Side-chain replacements in a minibinder against a bacterial YhcH/YjgK/YiaL family protein

The binder covers a mostly loop-built surface of this bacterial YhcH/YjgK/YiaL family protein, where glutamates and other polar residues lie among small hydrophobic patches. All structures and outcomes here are computed, and none is measured.

Target sequence: MILDSLENSKRIECIHPLFKQAFDYVKSTDFSKMEDGKYDIADAGFTVSIASLFGKEKSEAAIETHKKFIDIQFPLLGVEKIGWKPGDQLLEESVPYNEEQDIAFYIDKPTAYTKIYPGQFAIYFPEDGHAPGIGQGNIRKVVIKIPVQ

Starting binder, a 93-residue helical protein: GKGKPTAAEDAFLRENYDRIERIRIDAINIKSDNVRAMGTGFLWTYKAAKALNDDDLLAEYKRIVAAAKTGKEHRIALQKTASLVLKEFRKMR

Co-folded model of the target and the binder:
């Protein structure tokens, strides 16, 4: 998993062919003019979702994993805390991996928590168990899903 | 095998009974087919199923969840697993 300032994205953009385009899109887009929802960006190869949620307690946040996509999370409003545990150390599935929805859930307790502020980003790879949505109040964020290959 | 909940497991079940009942009701009434929205529900119903300390009940729980493939089927599975746990807990009261 990667946590950094948007100002520092260049040093990690080499990790995947679509990362530069994804960060360039986020830096050049005024999301305050856009409604929540899914946006297919023509010829980009990644999807953009804008979501709003009310922050939940740590005890309410389940660890999830994905196999087909890398998640890049960009806070727009509010501070999201996300739990983390390495995927190879996850022990107990509450929901087995579902191919159609590209998700599994676990009852494991995160081993770390990170706060993600507006102007920062977090990247969660398939090897990262993450428990999103922890916070105190309204959260608005962009999630970019990038195909693993 | 079948055991009895420990004092801590029983306290957890008593403290969270209303939460599990709320999860069941919400699973019936929620129109969302997004399984990501159900992670909290499955977290709590799974913890409750484990706290009942019954290997056959936990195996049935896992079978119900594993059979679900769509978001609608997961929503039904969440309702069924919550009901399974509540039924077993009511027998112990």
């Amino acid at each position: 998993m990667i946590l950094d300032s948007l100002e520092n994205s260049k040093r990690i953009e080499c990790i995947h062919p679509l990362f530069k385009q994804a960060f360039d899109y986020v830096k050049s887009t005024d999301f305050s003019k856009m409604e929540d929802g899914k946006y297919d960006i023509a010829d980009a190869g990644f999807t953009v979702s804008i979501a709003s949620l009310f922050g939940k307690e740590k005890s309410e946040a389940a660890i999830e994993t994905h196999k087909k996509f890398i998640d890049i999370q960009f806070p727009l409003l509010g501070v999201e805390k996300i739990g983390w545990k390495p995927g190879d150390q996850l022990l107990e599935e509450s929901v087995p991996y579902n191919e159609e929805q590209d998700i599994a859930f676990y009852i494991d307790k995160p081993t770390a928590y990170t706060k993600i502020y507006p102007g920062q980003f977090a990247i969660y790879f398939p090897e990262d168990g993450h428990a999103p949505g922890i916070g105190q109040g309204n959260i608005r964020k962009v999630v970019i899903k990038i195909p693993v290959q | 095998g079948k055991g009895k909940p420990t004092a801590a497991e029983d306290a957890f079940l008593r403290e969270n009974y209303d939460r599990i009942e709320r999860i069941r009701i919400d699973a019936i009434n929620i129109k969302s087919d997004n399984v990501r929205a159900m992670g909290t529900g499955f977290l709590w119903t799974y913890k409750a199923a484990k706290a009942l300390n019954d290997d056959d009940l936990l195996a049935e729980y896992k079978r119900i969840v594993a059979a679900a493939k769509t978001g609608k089927e997961h929503r039904i599975a969440l309702q069924k697993t919550a009901s399974l746990v509540l039924k077993e807990f009511r027998k112990m009261r």

Each mutant is compared with the reference, meaning the best design so far, which is initially the starting binder.

Consider lysine 69 to phenylalanine, in a binder loop. Predicted affinity falls sharply. Lys69 makes a backbone hydrogen bond to the target's Asn98, while the mutant cannot be placed reliably on the target. An aromatic ring may suit this polar loop poorly, but without a trustworthy pose that is a guess.

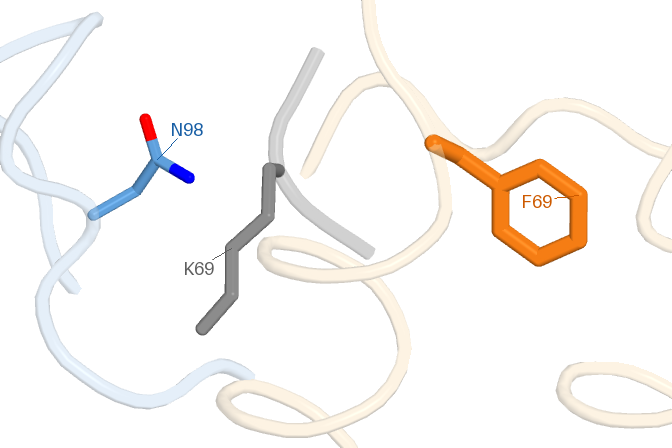
Lysine 69 to phenylalanine, overlaid on the earlier pose near target Asn98, with the old side chain gray, the new one orange and target residues blue. These views use one predicted model apiece and draw its polar contacts as dashes; the text counts only contacts that most of the models share.

Following alanine 66 to serine, in the binder's third helix, the target is predicted to be bound about as well as before. Both residues only graze the target's Pro96, so the added hydroxyl seems to have little to do. Ala66 stays.

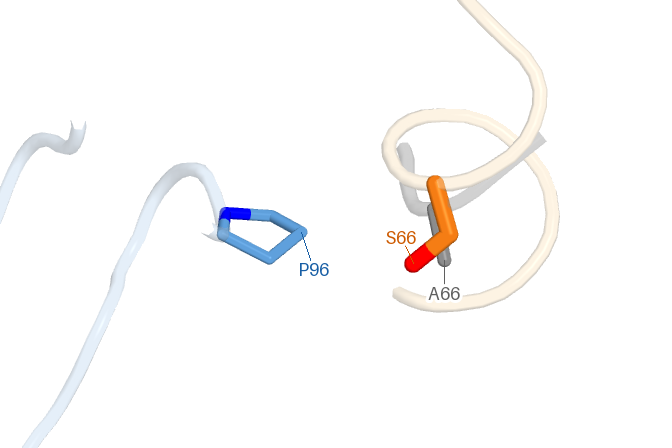
Alanine 66 to serine, beside target Pro96.

With threonine 40 to isoleucine, in the second helix, the modelled interaction is disfavoured. Thr40 hydrogen-bonds to the backbone of the target's Glu60. Isoleucine still rests against that residue but has no hydroxyl to offer, and the binder's Trp44 also loses its hydrogen bond to Glu60. This spot appears to need a polar group.

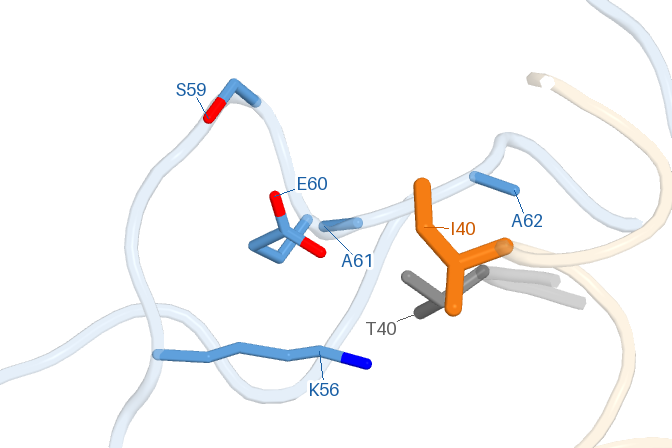
Threonine 40 to isoleucine, with target Lys56 and Ser59 through Ala62.

Where arginine 36 to glutamate is made, also in the second helix, predicted affinity climbs. Arg36 pairs with the target's Glu64 and lies against Ile103. Glu36 instead forms salt bridges with target Lys56 and Lys141 and touches Pro132, though it comes near the like-charged Glu80. The binder also gains hydrogen bonds from Tyr61 to the backbone of target Ser94, and from its Ala68 backbone to target Asn98. Reaching the lysines plausibly helps, as may these wider adjustments. This mutant becomes the reference.

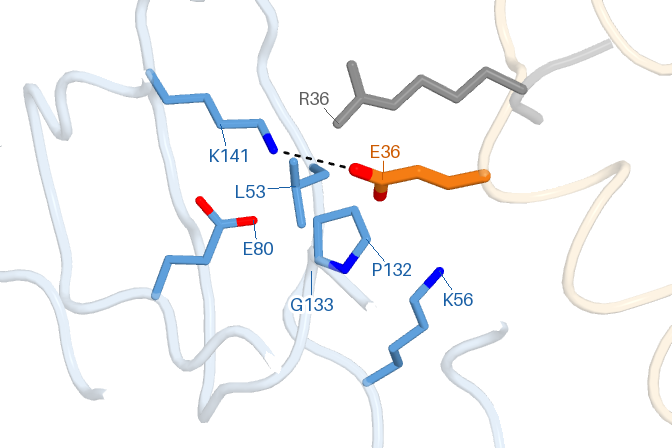
Arginine 36 to glutamate, with the old binder overlaid on the new pose, near target Lys56, Glu80, Pro132 and Lys141.

The phenylalanine 42 to leucine mutant is one to drop, with far weaker predicted binding. Both side chains reach from the second helix to the target's Val95, but binder Trp44 loses its hydrogen bond to target Glu60. The broad ring may seat the helix in a way that leucine cannot.

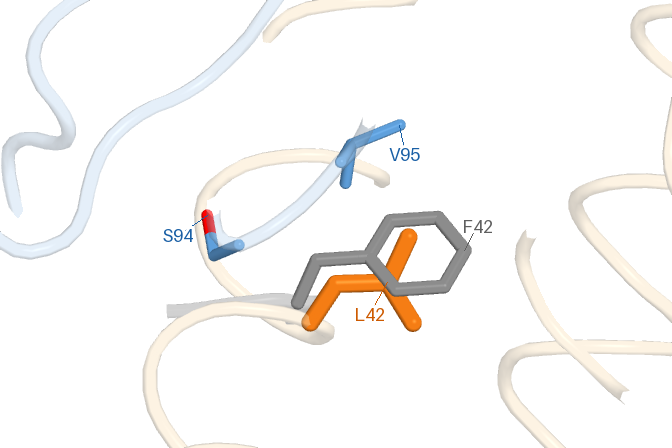
Phenylalanine 42 to leucine, with target Ser94 and Val95.

Next door, consider leucine 43 to valine. Computed affinity is greatly lowered. Valine still meets the target's Ala62 and Ile107, while binder Glu36 loses its contacts with target Lys56 and Pro132. A shorter, β-branched side chain probably fills this hydrophobic patch less well and is less comfortable in a helix.

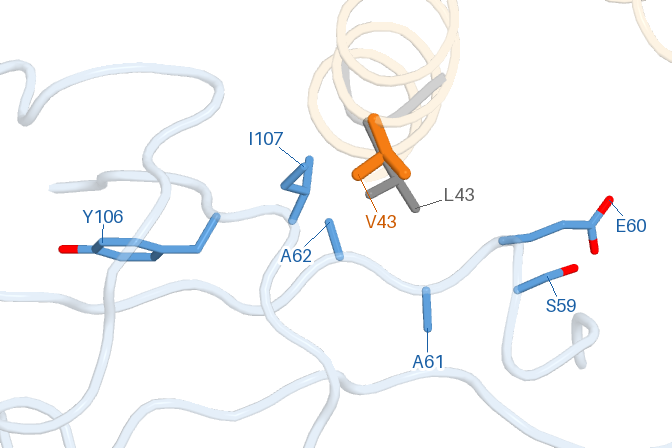
Leucine 43 to valine, with target Ser59 through Ala62, Tyr106 and Ile107.

After alanine 68 to lysine, in the loop following the third helix, the target is expected to be bound worse than by the reference. The backbone hydrogen bond to the target's Asn98 gives way to a glancing contact, and binder Trp44 loses its bond to target Glu60. There may be little room here for a long side chain.

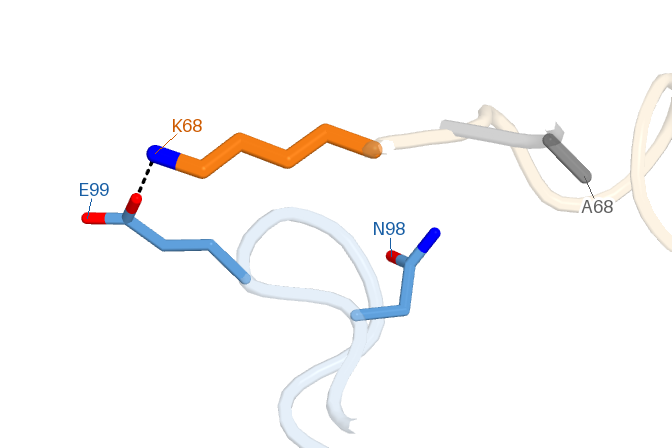
Alanine 68 to lysine, with the old binder overlaid on the new pose, near target Asn98 and Glu99.

With alanine 68 to leucine, the predicted interaction is strongly disfavoured. This time the backbone bond to target Asn98 survives, so losing it cannot explain both results. Both mutants add bulk and lose the same distant bond between binder Trp44 and target Glu60, suggesting that a larger residue shifts how the binder sits.

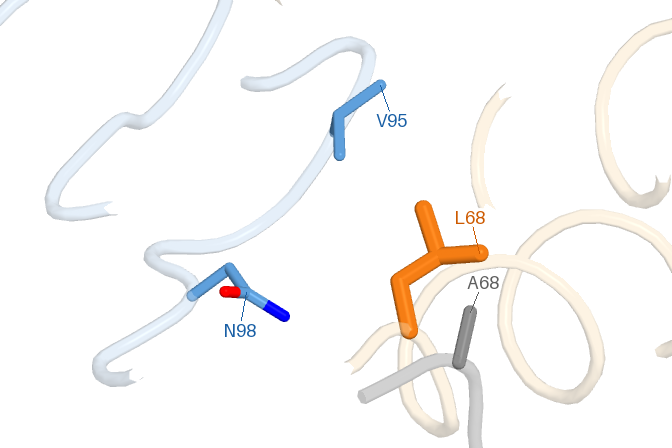
Alanine 68 to leucine, with target Val95 and Asn98.

Where lysine 50 to tyrosine is made, in the second helix, modelled affinity slips. Lys50 lies against the target's Glu92 and forms a salt bridge with it, whereas tyrosine finds no lasting partner. Losing the charge pair is the likely cost.

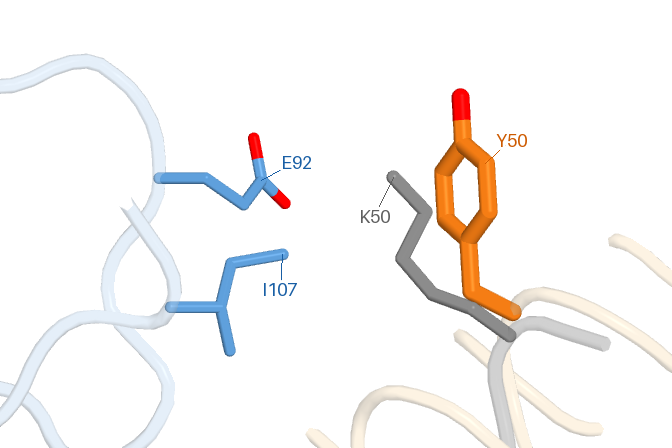
Lysine 50 to tyrosine, with target Glu92 and Ile107.

The glycine 71 to leucine mutant, altered in the fourth helix, is predicted to bind worse and is dropped. Leucine turns a marginal contact with the target's Gln101 into real packing, but binder Tyr61 loses its hydrogen bond to target Ser94. Added contact in one place may come at the expense of fit elsewhere.

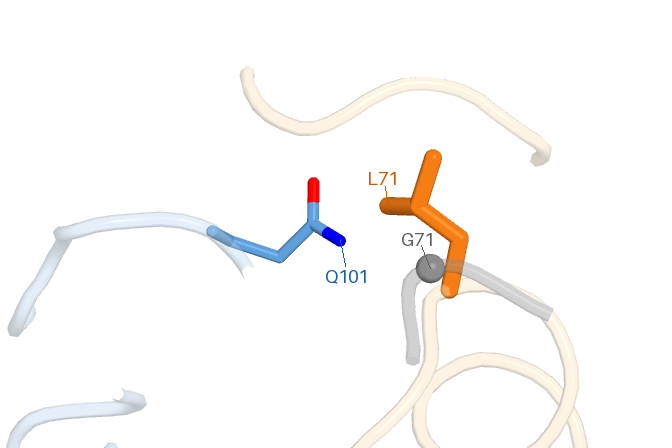
Glycine 71 to leucine, beside target Gln101.

Consider valine 65 to isoleucine, in the third helix. Predicted affinity is lowered. Both residues sit against the target's Val95 and Pro96, yet the binder's Tyr61 bond to target Ser94 and its Lys47 contact with target Ile107 disappear. The extra carbon may overfill an already snug spot.

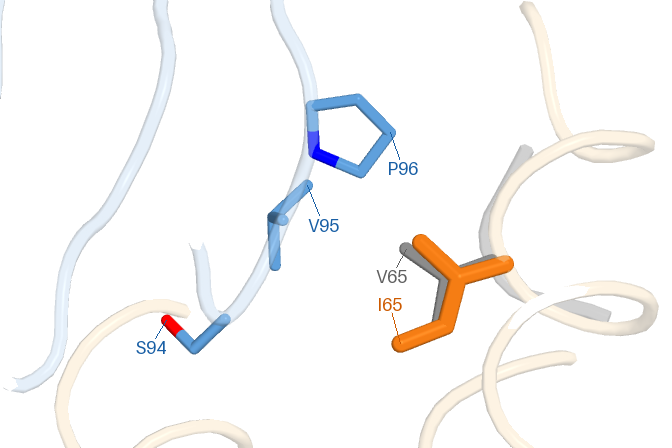
Valine 65 to isoleucine, with target Ser94, Val95 and Pro96.

Following alanine 66 to proline, the target is predicted to be bound far worse. Proline makes fuller contact with target Pro96, but binder Glu36 loses target Lys141 and Pro132. Proline lacks the amide hydrogen that a helix uses, so backbone strain could explain why it is costly where serine is tolerated.

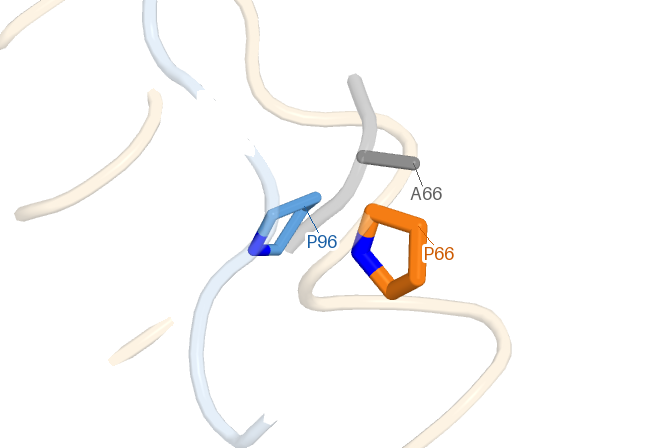
Alanine 66 to proline, beside target Pro96.

With histidine 74 to asparagine, in the fourth helix, the computed interaction is disfavoured. His74 rests on the target's Asn98 and hydrogen-bonds to Gln101, while asparagine only brushes them. It can form hydrogen bonds too, but apparently lacks the ring's reach and surface.

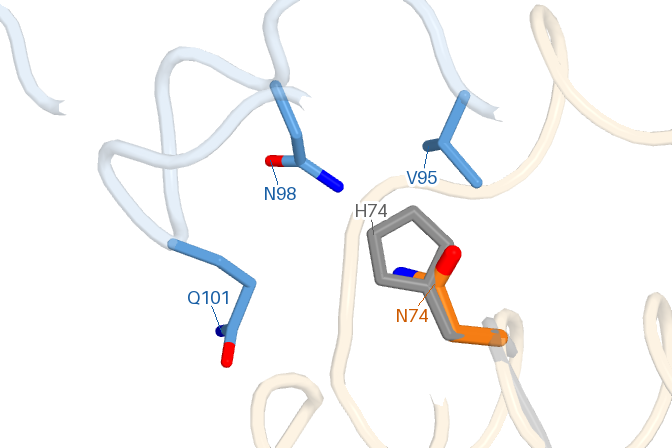
Histidine 74 to asparagine, with target Val95, Asn98 and Gln101.

Where phenylalanine 42 to arginine is made, predicted affinity plunges. The ring that covers target Val95 is replaced by a flexible, charged side chain, and no dependable pose emerges. Together with the leucine result, this suggests that the position needs both hydrophobic character and a broad shape.

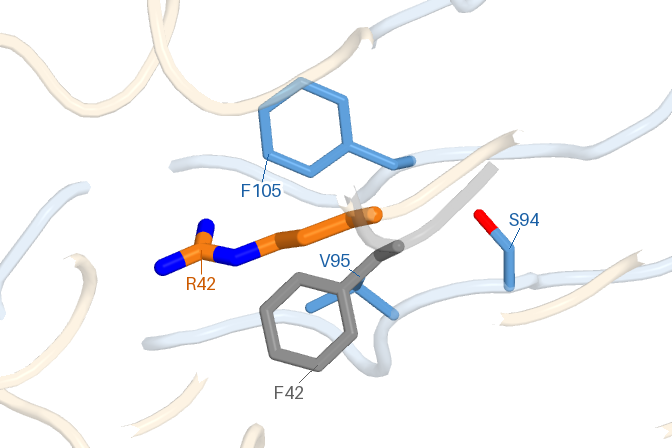
Phenylalanine 42 to arginine, with target Ser94, Val95 and Phe105.

The tyrosine 46 to serine mutant is dropped, as it is expected to bind much worse. From the second helix, Tyr46 hydrogen-bonds to the target's Glu92 and packs against Glu92, Ser94 and Ile107. Serine retains only the Ser94 contact. Its hydroxyl presumably falls short of Glu92, and nothing replaces the ring.

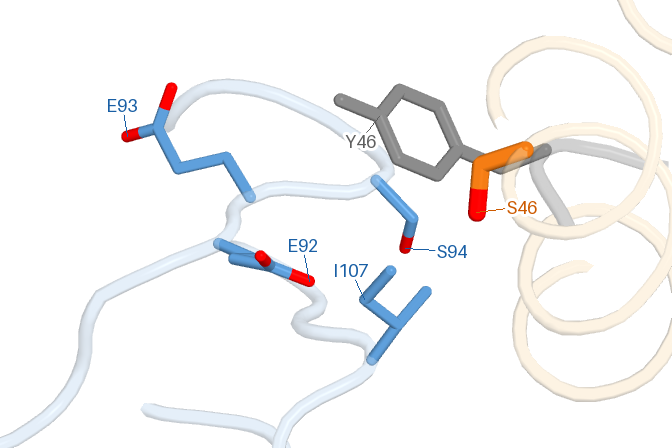
Tyrosine 46 to serine, with target Glu92 through Ser94 and Ile107.

Consider valine 35 to glutamate, in the second helix. Predicted affinity is essentially unchanged, and Val35 stays. Valine touches the target's Ile103 and Phe105. Glutamate keeps Ile103 but approaches the like-charged Glu64, while binder Met38 picks up Phe105. That substitute contact may offset the losses.

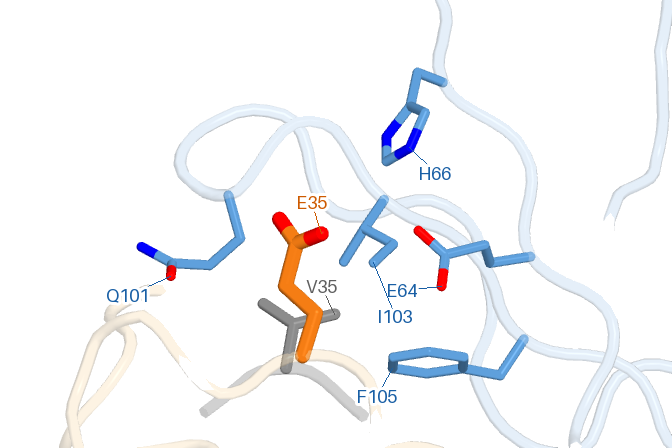
Valine 35 to glutamate, with target Glu64, His66, Gln101, Ile103 and Phe105.

Following threonine 40 to serine, the target is predicted to be bound better, and this mutant becomes the reference. Serine keeps the hydrogen bond to the backbone of target Glu60 and adds one to its side chain. Shedding the methyl may free the hydroxyl to orient better, which fits the poorer result with isoleucine. Binder Glu36 loses target Lys56 here, so that salt bridge seems dispensable.

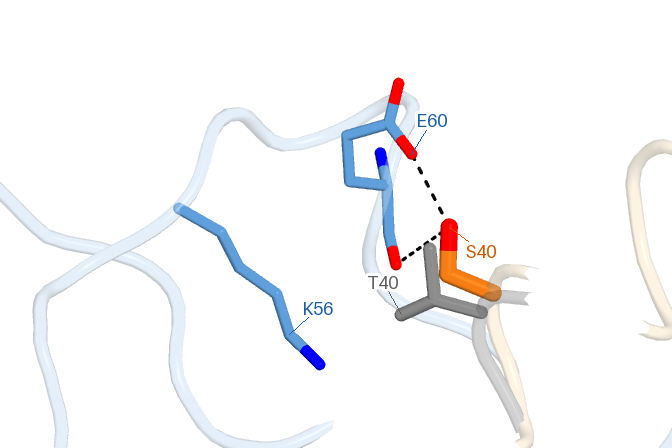
Threonine 40 to serine, with target Lys56 and Glu60.

The best design overall carries two replacements, arginine 36 to glutamate and threonine 40 to serine. It is predicted to bind better than the starting binder, with a confidently modelled interface.

Final binder: GKGKPTAAEDAFLRENYDRIERIRIDAINIKSDNVEAMGSGFLWTYKAAKALNDDDLLAEYKRIVAAAKTGKEHRIALQKTASLVLKEFRKMR

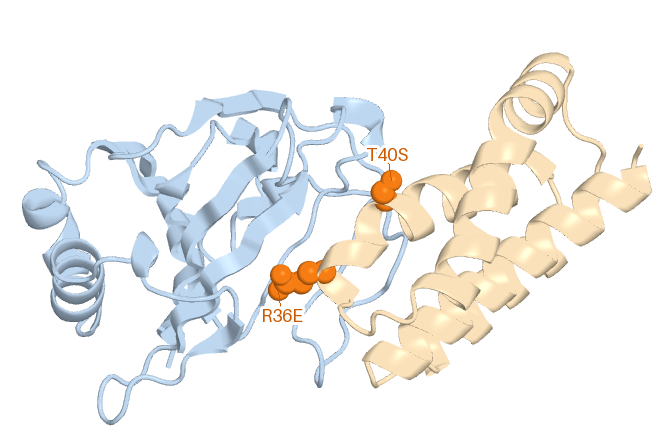
The final complex, with the target pale blue, the binder pale orange and the replaced side chains at positions 36 and 40 as orange spheres.

For this target, the predictions favour an interface carried mainly by the binder's second helix. They call for a small hydroxyl side chain at 40 facing target Glu60, which binder Arg19 also pairs with. They favour phenylalanine at 42 over target Val95, leucine at 43 against target Ala62 and Ile107, and both tyrosine at 46 and lysine at 50 for target Glu92. Glutamate is preferred to arginine at 36, although its partner is uncertain: in the final model it pairs with target Lys145 and sits near Glu64.

Along the target's loop from Val95 to Gln101, the predictions favour keeping binder Val65, Ala68, Lys69, Gly71 and His74. Binder position 35 tolerates glutamate and position 66 tolerates serine. The things to avoid are extra bulk at 65, 68 or 71, proline at 66, phenylalanine at 69, shrinking the side chains at 42, 43, 46 or 74, arginine at 42, and losing the hydroxyl at 40 or the positive charge at 50.